Researcher: The target is the GST C-terminal domain of a putative elongation factor 1 gamma homolog from Saccharomyces cerevisiae: DFKTRADILRWESLSNSDFLNEVCEVFFPLIGVKPYNATEFKAARENVDTIVSLYEKRLKKQQYLVCDDHETLADLISAAAFSLGFISFFDETWRSKHPEVTRWFNRVIKSRFFEGEFESFKMCETEMQPIK

The starting binder is a nanobody, numbered sequentially along its chain: QVQLQESGGGLVQPGGSLRLSCAASGFTFSPHFMNWVRQAPGEGREWVSSIFSLVGRAYYADSVKGRFTIARDNVKNTLYLLMDSLKSDDTAVYYCARLDLPGVGGLFDFDSWGQGTQVTVSS

Co-folded model of the target and the binder:
């Protein structure tokens, strides 16, 4: 279905470029890969939450990003990007504010595509703080 | 079990090029960042480059941007670092590392890395 393929590409593009880049702008300072800059970090945190709202809104209507009853590559790519957040700064408070994304993430990481790579995955309880 | 083995280091003149390789096993499709980290004598570890393996999106430290290229060969399950315009400051042991999703504990906490490969740029 052409419309379904177009939707997959749309959500893949959002996750692969806009979302992943903003998540990395938060994640890299948290794990010490890049130096912390307070202004850039704050902006990246805000941009992440703005983009996540698009996912939360979509997932209130359906179980997966493109289809209601099964995952597509869009879900797999997006979940991989979200995992960087869930391991580091999407803590318990954040998750309580984003239940649809959290539920969706827990569903998608069980996909056979990931071949058990997420079996030991543990979400952070409290967001990490950057190394200044 | 993830295993990583670096190779391709050596002695080069300034301005020269090298290609480092990291043979990976234990996964084929991965949500992991694969990384190059280096350590010069008497210095701490310095992040060099990362690639988000699933989609191939690459990130670089400012000190190497425009000179180094990270790449992944999905058929060979091998990570590369293509190093051009080498400088004496690039002399270091280079490590390949996978960011362990369940085990991220902070700065440079990469438990899955090998013994490294020595790169020496003689002036």
């Amino acid at each position: 279905d052409f419309k379904t393929r177009a939707d997959i590409l749309r959500w893949e593009s959002l996750s692969n470029s806009d979302f992943l880049n903003e998540v990395c702008e938060v994640f890299f300072p948290l794990i010490g890969v890049k130096p912390y800059n307070a202004t850039e970090f704050k902006a990246a945190r805000e941009n992440v939450d703005t983009i996540v709202s698009l996912y939360e809104k979509r997932l209130k209507k359906q179980q997966y990003l493109v289809c209601d009853d099964h995952e597509t590559l869009a879900d797999l790519i997006s979940a991989a990007a979200f995992s960087l957040g869930f391991i580091s700064f999407f803590d318990e408070t954040w998750r309580s504010k984003h239940p649809e994304v959290t539920r969706w993430f827990n569903r998608v990481i069980k996909s056979r595509f990931f071949e058990g790579e997420f079996e030991s995955f543990k979400m952070c309880e409290t967001e990490m703080q950057p190394i200044k | 079990q993830v295993q990583l083995q670096e190779s391709g280091g050596g002695l080069v003149q300034p301005g020269g090029s090298l290609r480092l390789s990291c043979a990976a096993s234990g996964f084929t499709f991965s949500p992991h960042f694969m990384n190059w980290v280096r350590q010069a004598p008497g210095e701490g570890r310095e992040w060099v480059s990362s690639i988000f393996s699933l989609v191939g999106r690459a990130y670089y430290a400012d000190s190497v941007k425009g000179r180094f290229t990270i790449a992944r060969d999905n058929v060979k399950n091998t990570l590369y670092l293509l190093m051009d315009s080498l400088k004496s400051d690039d002399t270091a042991v280079y490590y390949c590392a996978r960011l362990d999703l369940p085990g991220v504990g902070g700065l440079f906490d990469f438990d899955s890395w090998g013994q490294g490969t020595q790169v020496t740029v003689s002036s």

How does it sit?

Modeller: All structures and binding outcomes here are computed, not measured. The binder's CDR2 lies against target helices around L20 and I77, with R57 and Y59 hydrogen-bonding to target N21. In CDR1, F33 meets target C24, F28 and L84. CDR3 spans target F27, I31, I87 and F121, and framework W47 rests on target V33 and K34.

Researcher: What do R57K, P102N, G106P and L107G do?

Modeller: This variant is predicted to bind better and becomes the baseline. In CDR3, N102 adds hydrogen bonds to the backbone of target E117 and F121, P106 reaches target M128 and I131, and G107 keeps the backbone bond to target I31. These gains may outweigh K57 losing target S17 and N21.

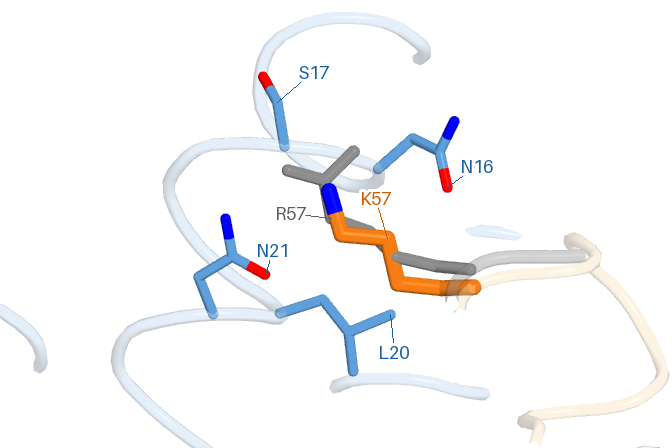
R57K near target N16, S17, L20 and N21, with the old side chain gray, the new orange and the target blue. Dashes in these pictures mark polar contacts in a single prediction; a bond that most other predictions lack is treated as absent in the text.

Researcher: And Y59F, G103D, G105K and G107N?

Modeller: The result is superior by the score, so these mutations carry forward. Lacking the hydroxyl, F59 trades its bond to target N21 for nonpolar contact with L20, while N107 adds target I131. D103 and K105 hardly engage the target, so the new packing is the likelier cause.

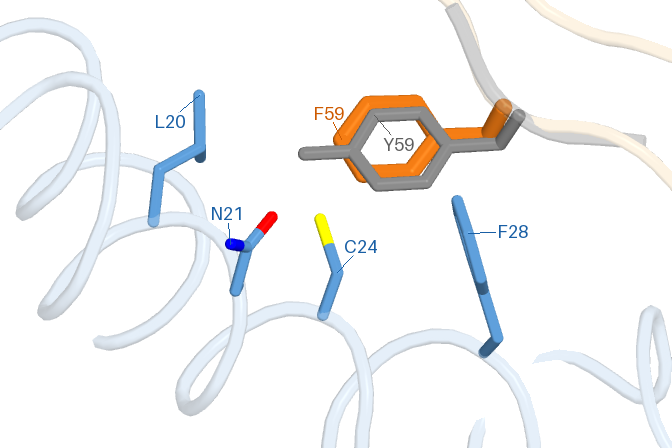
Y59F beside target L20, N21, C24 and F28.

Researcher: What about returning to the starting residues with K57R, F59Y, P106G and N107L?

Modeller: Predicted binding is far worse, and the baseline stays. Y59 loses target L20, G106 loses target M128, and L107 here lacks the backbone bond to target I31. R57 keeps the lysine's contacts, which suggests the cost lies with the other mutations.

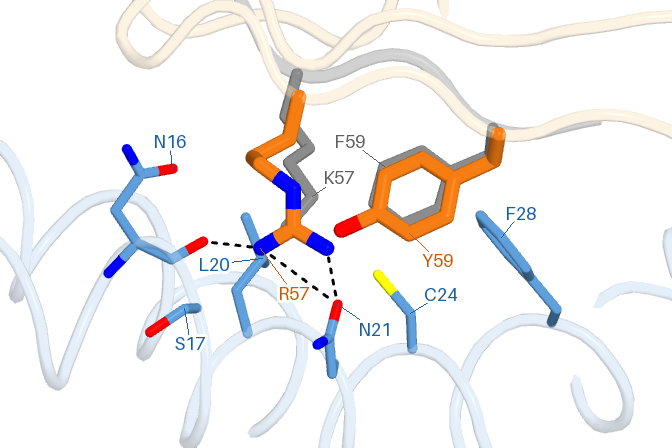
K57R and F59Y with target N16, L20, N21 and F28.

Researcher: How do F33Q, N102D, K105D and F110Y fare?

Modeller: They are expected to make a far weaker binder. Polar Q33 gives up the ring's packing against target F27, F28 and L84. D102 bonds to target S120 instead of the backbone of E117 and F121, plausibly because aspartate lacks asparagine's donor group. Neither loss is isolated.

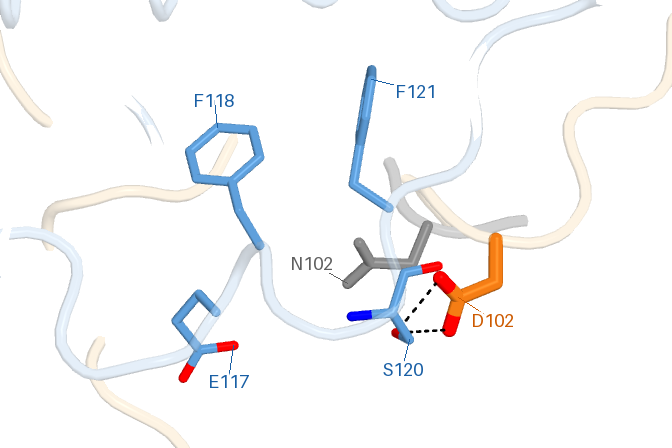
N102D beside target E117, F118, S120 and F121.

Researcher: What happens with F52I, V55L, K57H and F108I?

Modeller: The variant is predicted to bind worse. In CDR2, I52 keeps target L20 but loses A80 and L84, whereas L55 gains contacts and H57 preserves the lysine's hydrogen bonds. In CDR3, I108 shifts from target V33 to G32. Isoleucine may lack the reach of the rings it replaces.

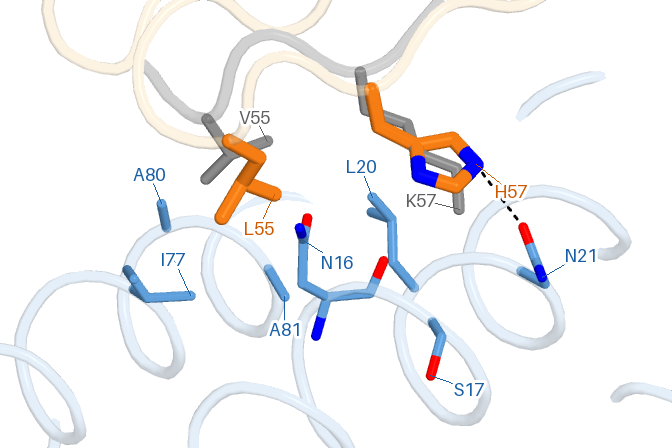
V55L and K57H near target N16, L20, N21, I77 and A80.

Researcher: And L99T alone?

Modeller: It is inferior by the score. L99 in CDR3 rests against target F27, while threonine finds no lasting contact. The shorter, more polar side chain probably leaves that ring less well covered.

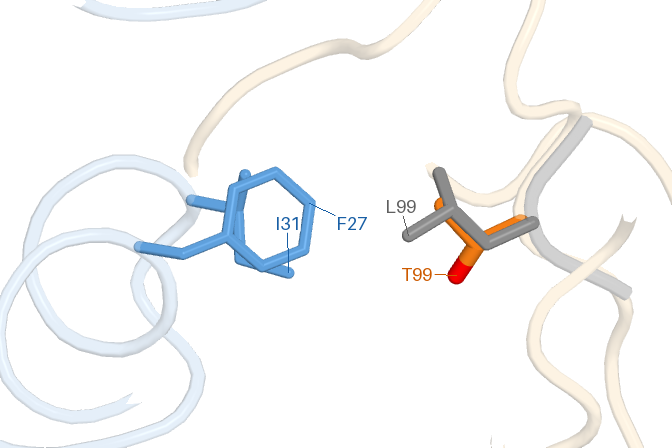
L99T with target F27 and I31.

Researcher: What does F29G do in CDR1?

Modeller: It is expected to give a stronger binder and joins the baseline. F29 has no stable target contact, and G29 only grazes target E117. Binder P106 gains target I31, but binder T28, N102 and F108 each lose hydrogen bonding, so the contacts don't explain the improvement.

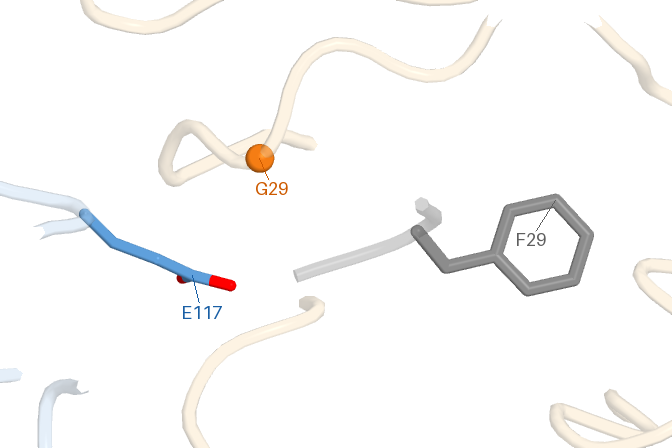
F29G near target E117, with the old binder laid onto the new pose.

Researcher: Suppose the binder takes F27Y, S30N, F59P and L99V?

Modeller: That variant is far inferior by the score. P59 retains target F28 but loses L20 and C24, and V99, like threonine, misses target F27. The CDR1 mutations lie at the fringe, so lost hydrophobic packing seems the main problem.

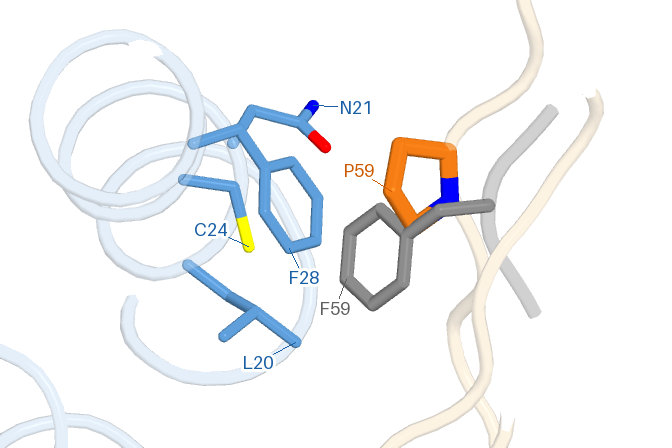
F59P beside target L20, N21, C24 and F28.

Researcher: What of F33W, L54N, V104F and N107V?

Modeller: The combination is predicted to bind far worse. N54 exchanges packing against target A80, F114 and F118 for a hydrogen bond to E117, and V107 loses the backbone bond to target I31. The larger W33 and F104 touch more of the target, apparently without compensating.

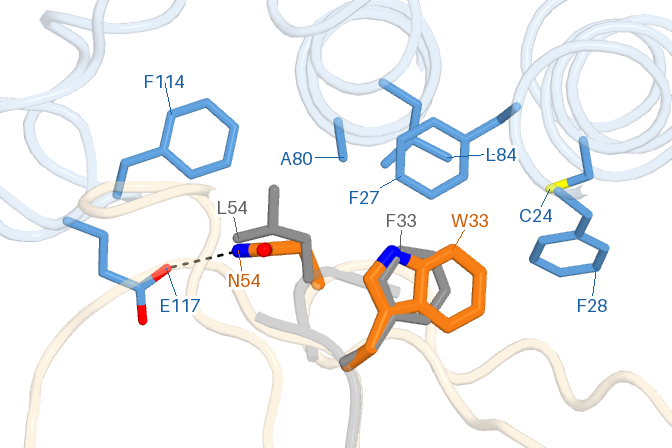
F33W and L54N with target F27, F28, A80, F114 and E117.

Researcher: And F52W, K57R, F59Y and N107G?

Modeller: A weaker binder is expected. W52 adds target A81 and R57 bonds further to target N16, but Y59 again misses target L20. Binder L54 and V55 also lose target F114 and I77, respectively, perhaps because bulkier neighbours shift CDR2.

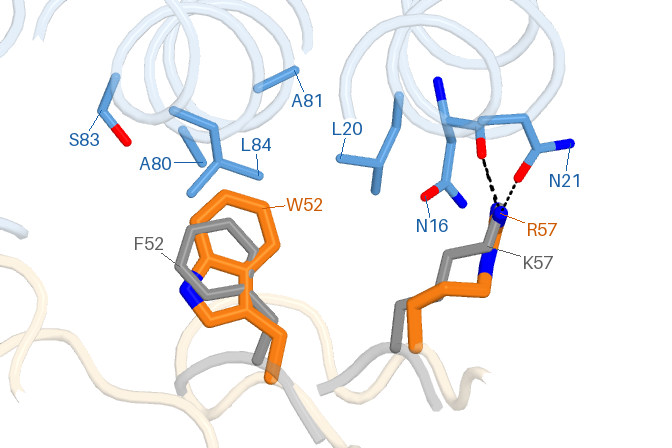
F52W and K57R near target N16, L20, N21, A81 and L84.

Researcher: How about G29Y, V104W, N107M and F108M?

Modeller: Together they are inferior by the score. W104 reaches target I31 and M128 but leaves F27, and binder P106 loses target I31. Both methionines make backbone bonds to target I31, so tryptophan crowding CDR3 is one possible explanation.

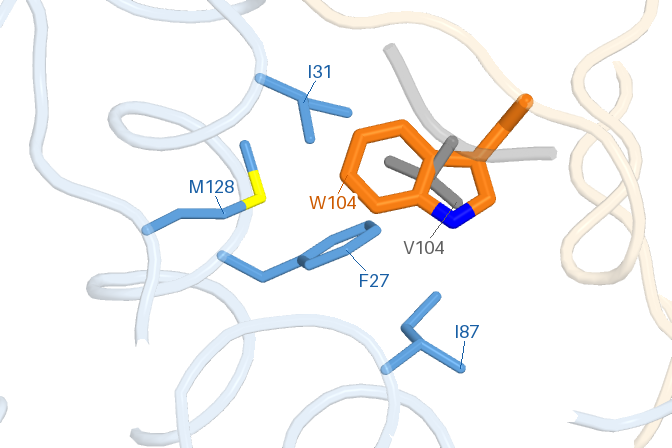
V104W among target F27, I31, I87 and M128.

Researcher: What follows from G29L, S30M, L101N and F108T?

Modeller: Binding is predicted to be far worse. In CDR3, N101 bonds to target S83 but abandons L84 and I87, and T108 loses target V33. Uncovering that nonpolar surface probably costs more than M30 gains against target F114 and E117.

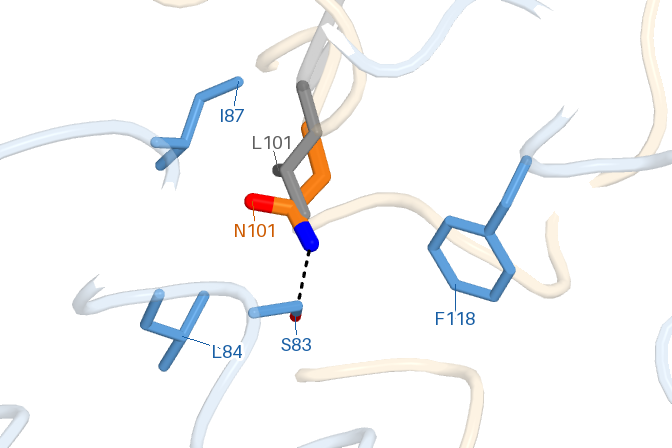
L101N with target S83, L84, I87 and F118.

Researcher: And F52G, L54Y, N107M and F108K?

Modeller: This is expected to be a weaker binder. Without a side chain, G52 loses target L20, A80 and L84, while K108 leaves target V33. Y54 adds target F113 and hydrogen bonds to E117 and the F114 backbone, which may soften the loss.

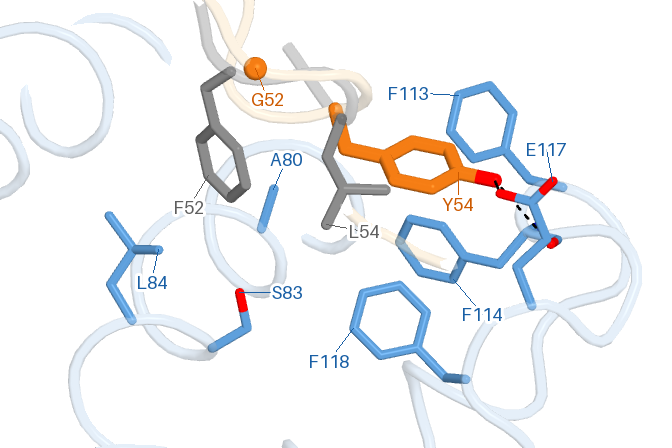
L54Y and F52G near target A80, L84, F113, F114 and E117.

Researcher: What does F108Y do by itself?

Modeller: Predicted binding is about the same, so the baseline keeps F108. Either ring lies against target V33, and the hydroxyl gains no target partner.

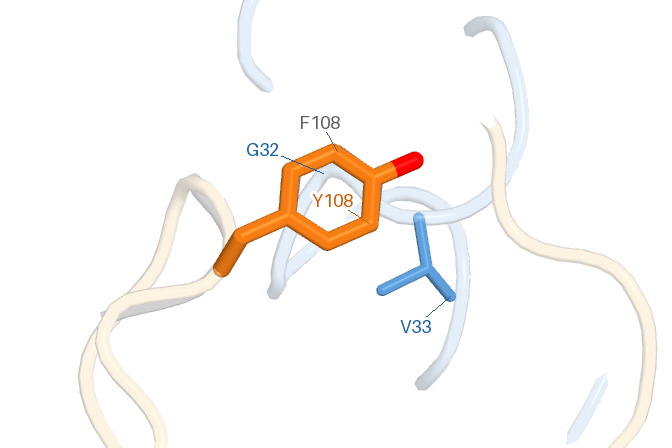
F108Y beside target G32 and V33.

Researcher: And G29Y by itself?

Modeller: It is roughly level by the score, and G29 stays. Y29 leans on target E117 without evident benefit. This suggests the earlier variant containing G29Y suffers from its CDR3 mutations, and that glycine's advantage over phenylalanine isn't simply smaller size.

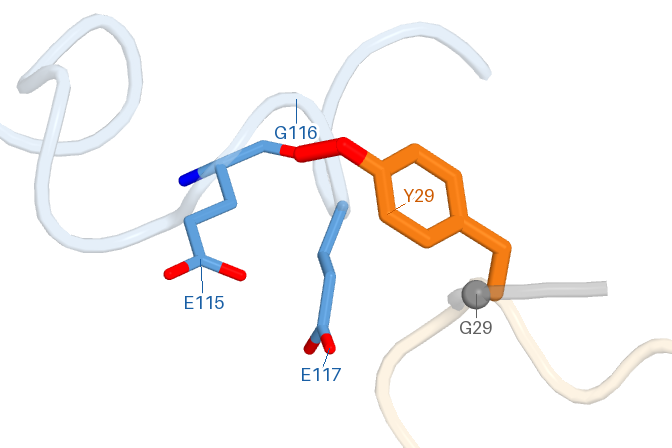
G29Y beside target E115, G116 and E117.

Researcher: Which design is best overall?

Modeller: The baseline carrying F29G, R57K, Y59F, P102N, G103D, G105K, G106P and L107N. It is predicted to bind far better than the start, with a confidently modelled interface: QVQLQESGGGLVQPGGSLRLSCAASGFTGSPHFMNWVRQAPGEGREWVSSIFSLVGKAFYADSVKGRFTIARDNVKNTLYLLMDSLKSDDTAVYYCARLDLNDVKPNFDFDSWGQGTQVTVSS

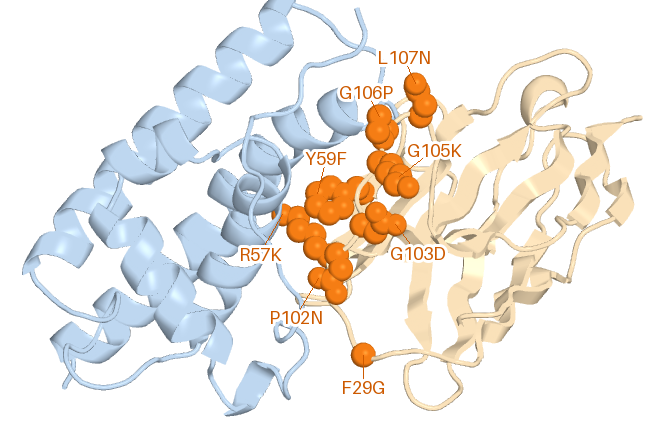
The final complex, target pale blue and binder pale orange, with side chains that differ from the start as orange spheres.

Researcher: So what does this target want from a binder?

Modeller: The predictions favor broad hydrophobic coverage of its helices. That means aromatic rings at binder F33, F52 and F59, over target L20, F27, F28 and L84. It also means aliphatic side chains: L54 against target F114 and F118, and L99, L101 and V104 across target F27 and I87. Only L99 is supported by a lone mutation; the rest is inferred from combinations.

Around that core, they favor K57 bonding to target N16 and N21, asparagine at 102 near target S120, proline at 106, a backbone bond from 107 to target I31, and phenylalanine or tyrosine at 108 against target V33. They disfavor shortening the core side chains or making them polar, even in exchange for a hydrogen bond. Extra bulk is no sure gain either: the variants with tryptophan at binder position 33, 52 or 104 are all predicted to bind worse despite new contacts.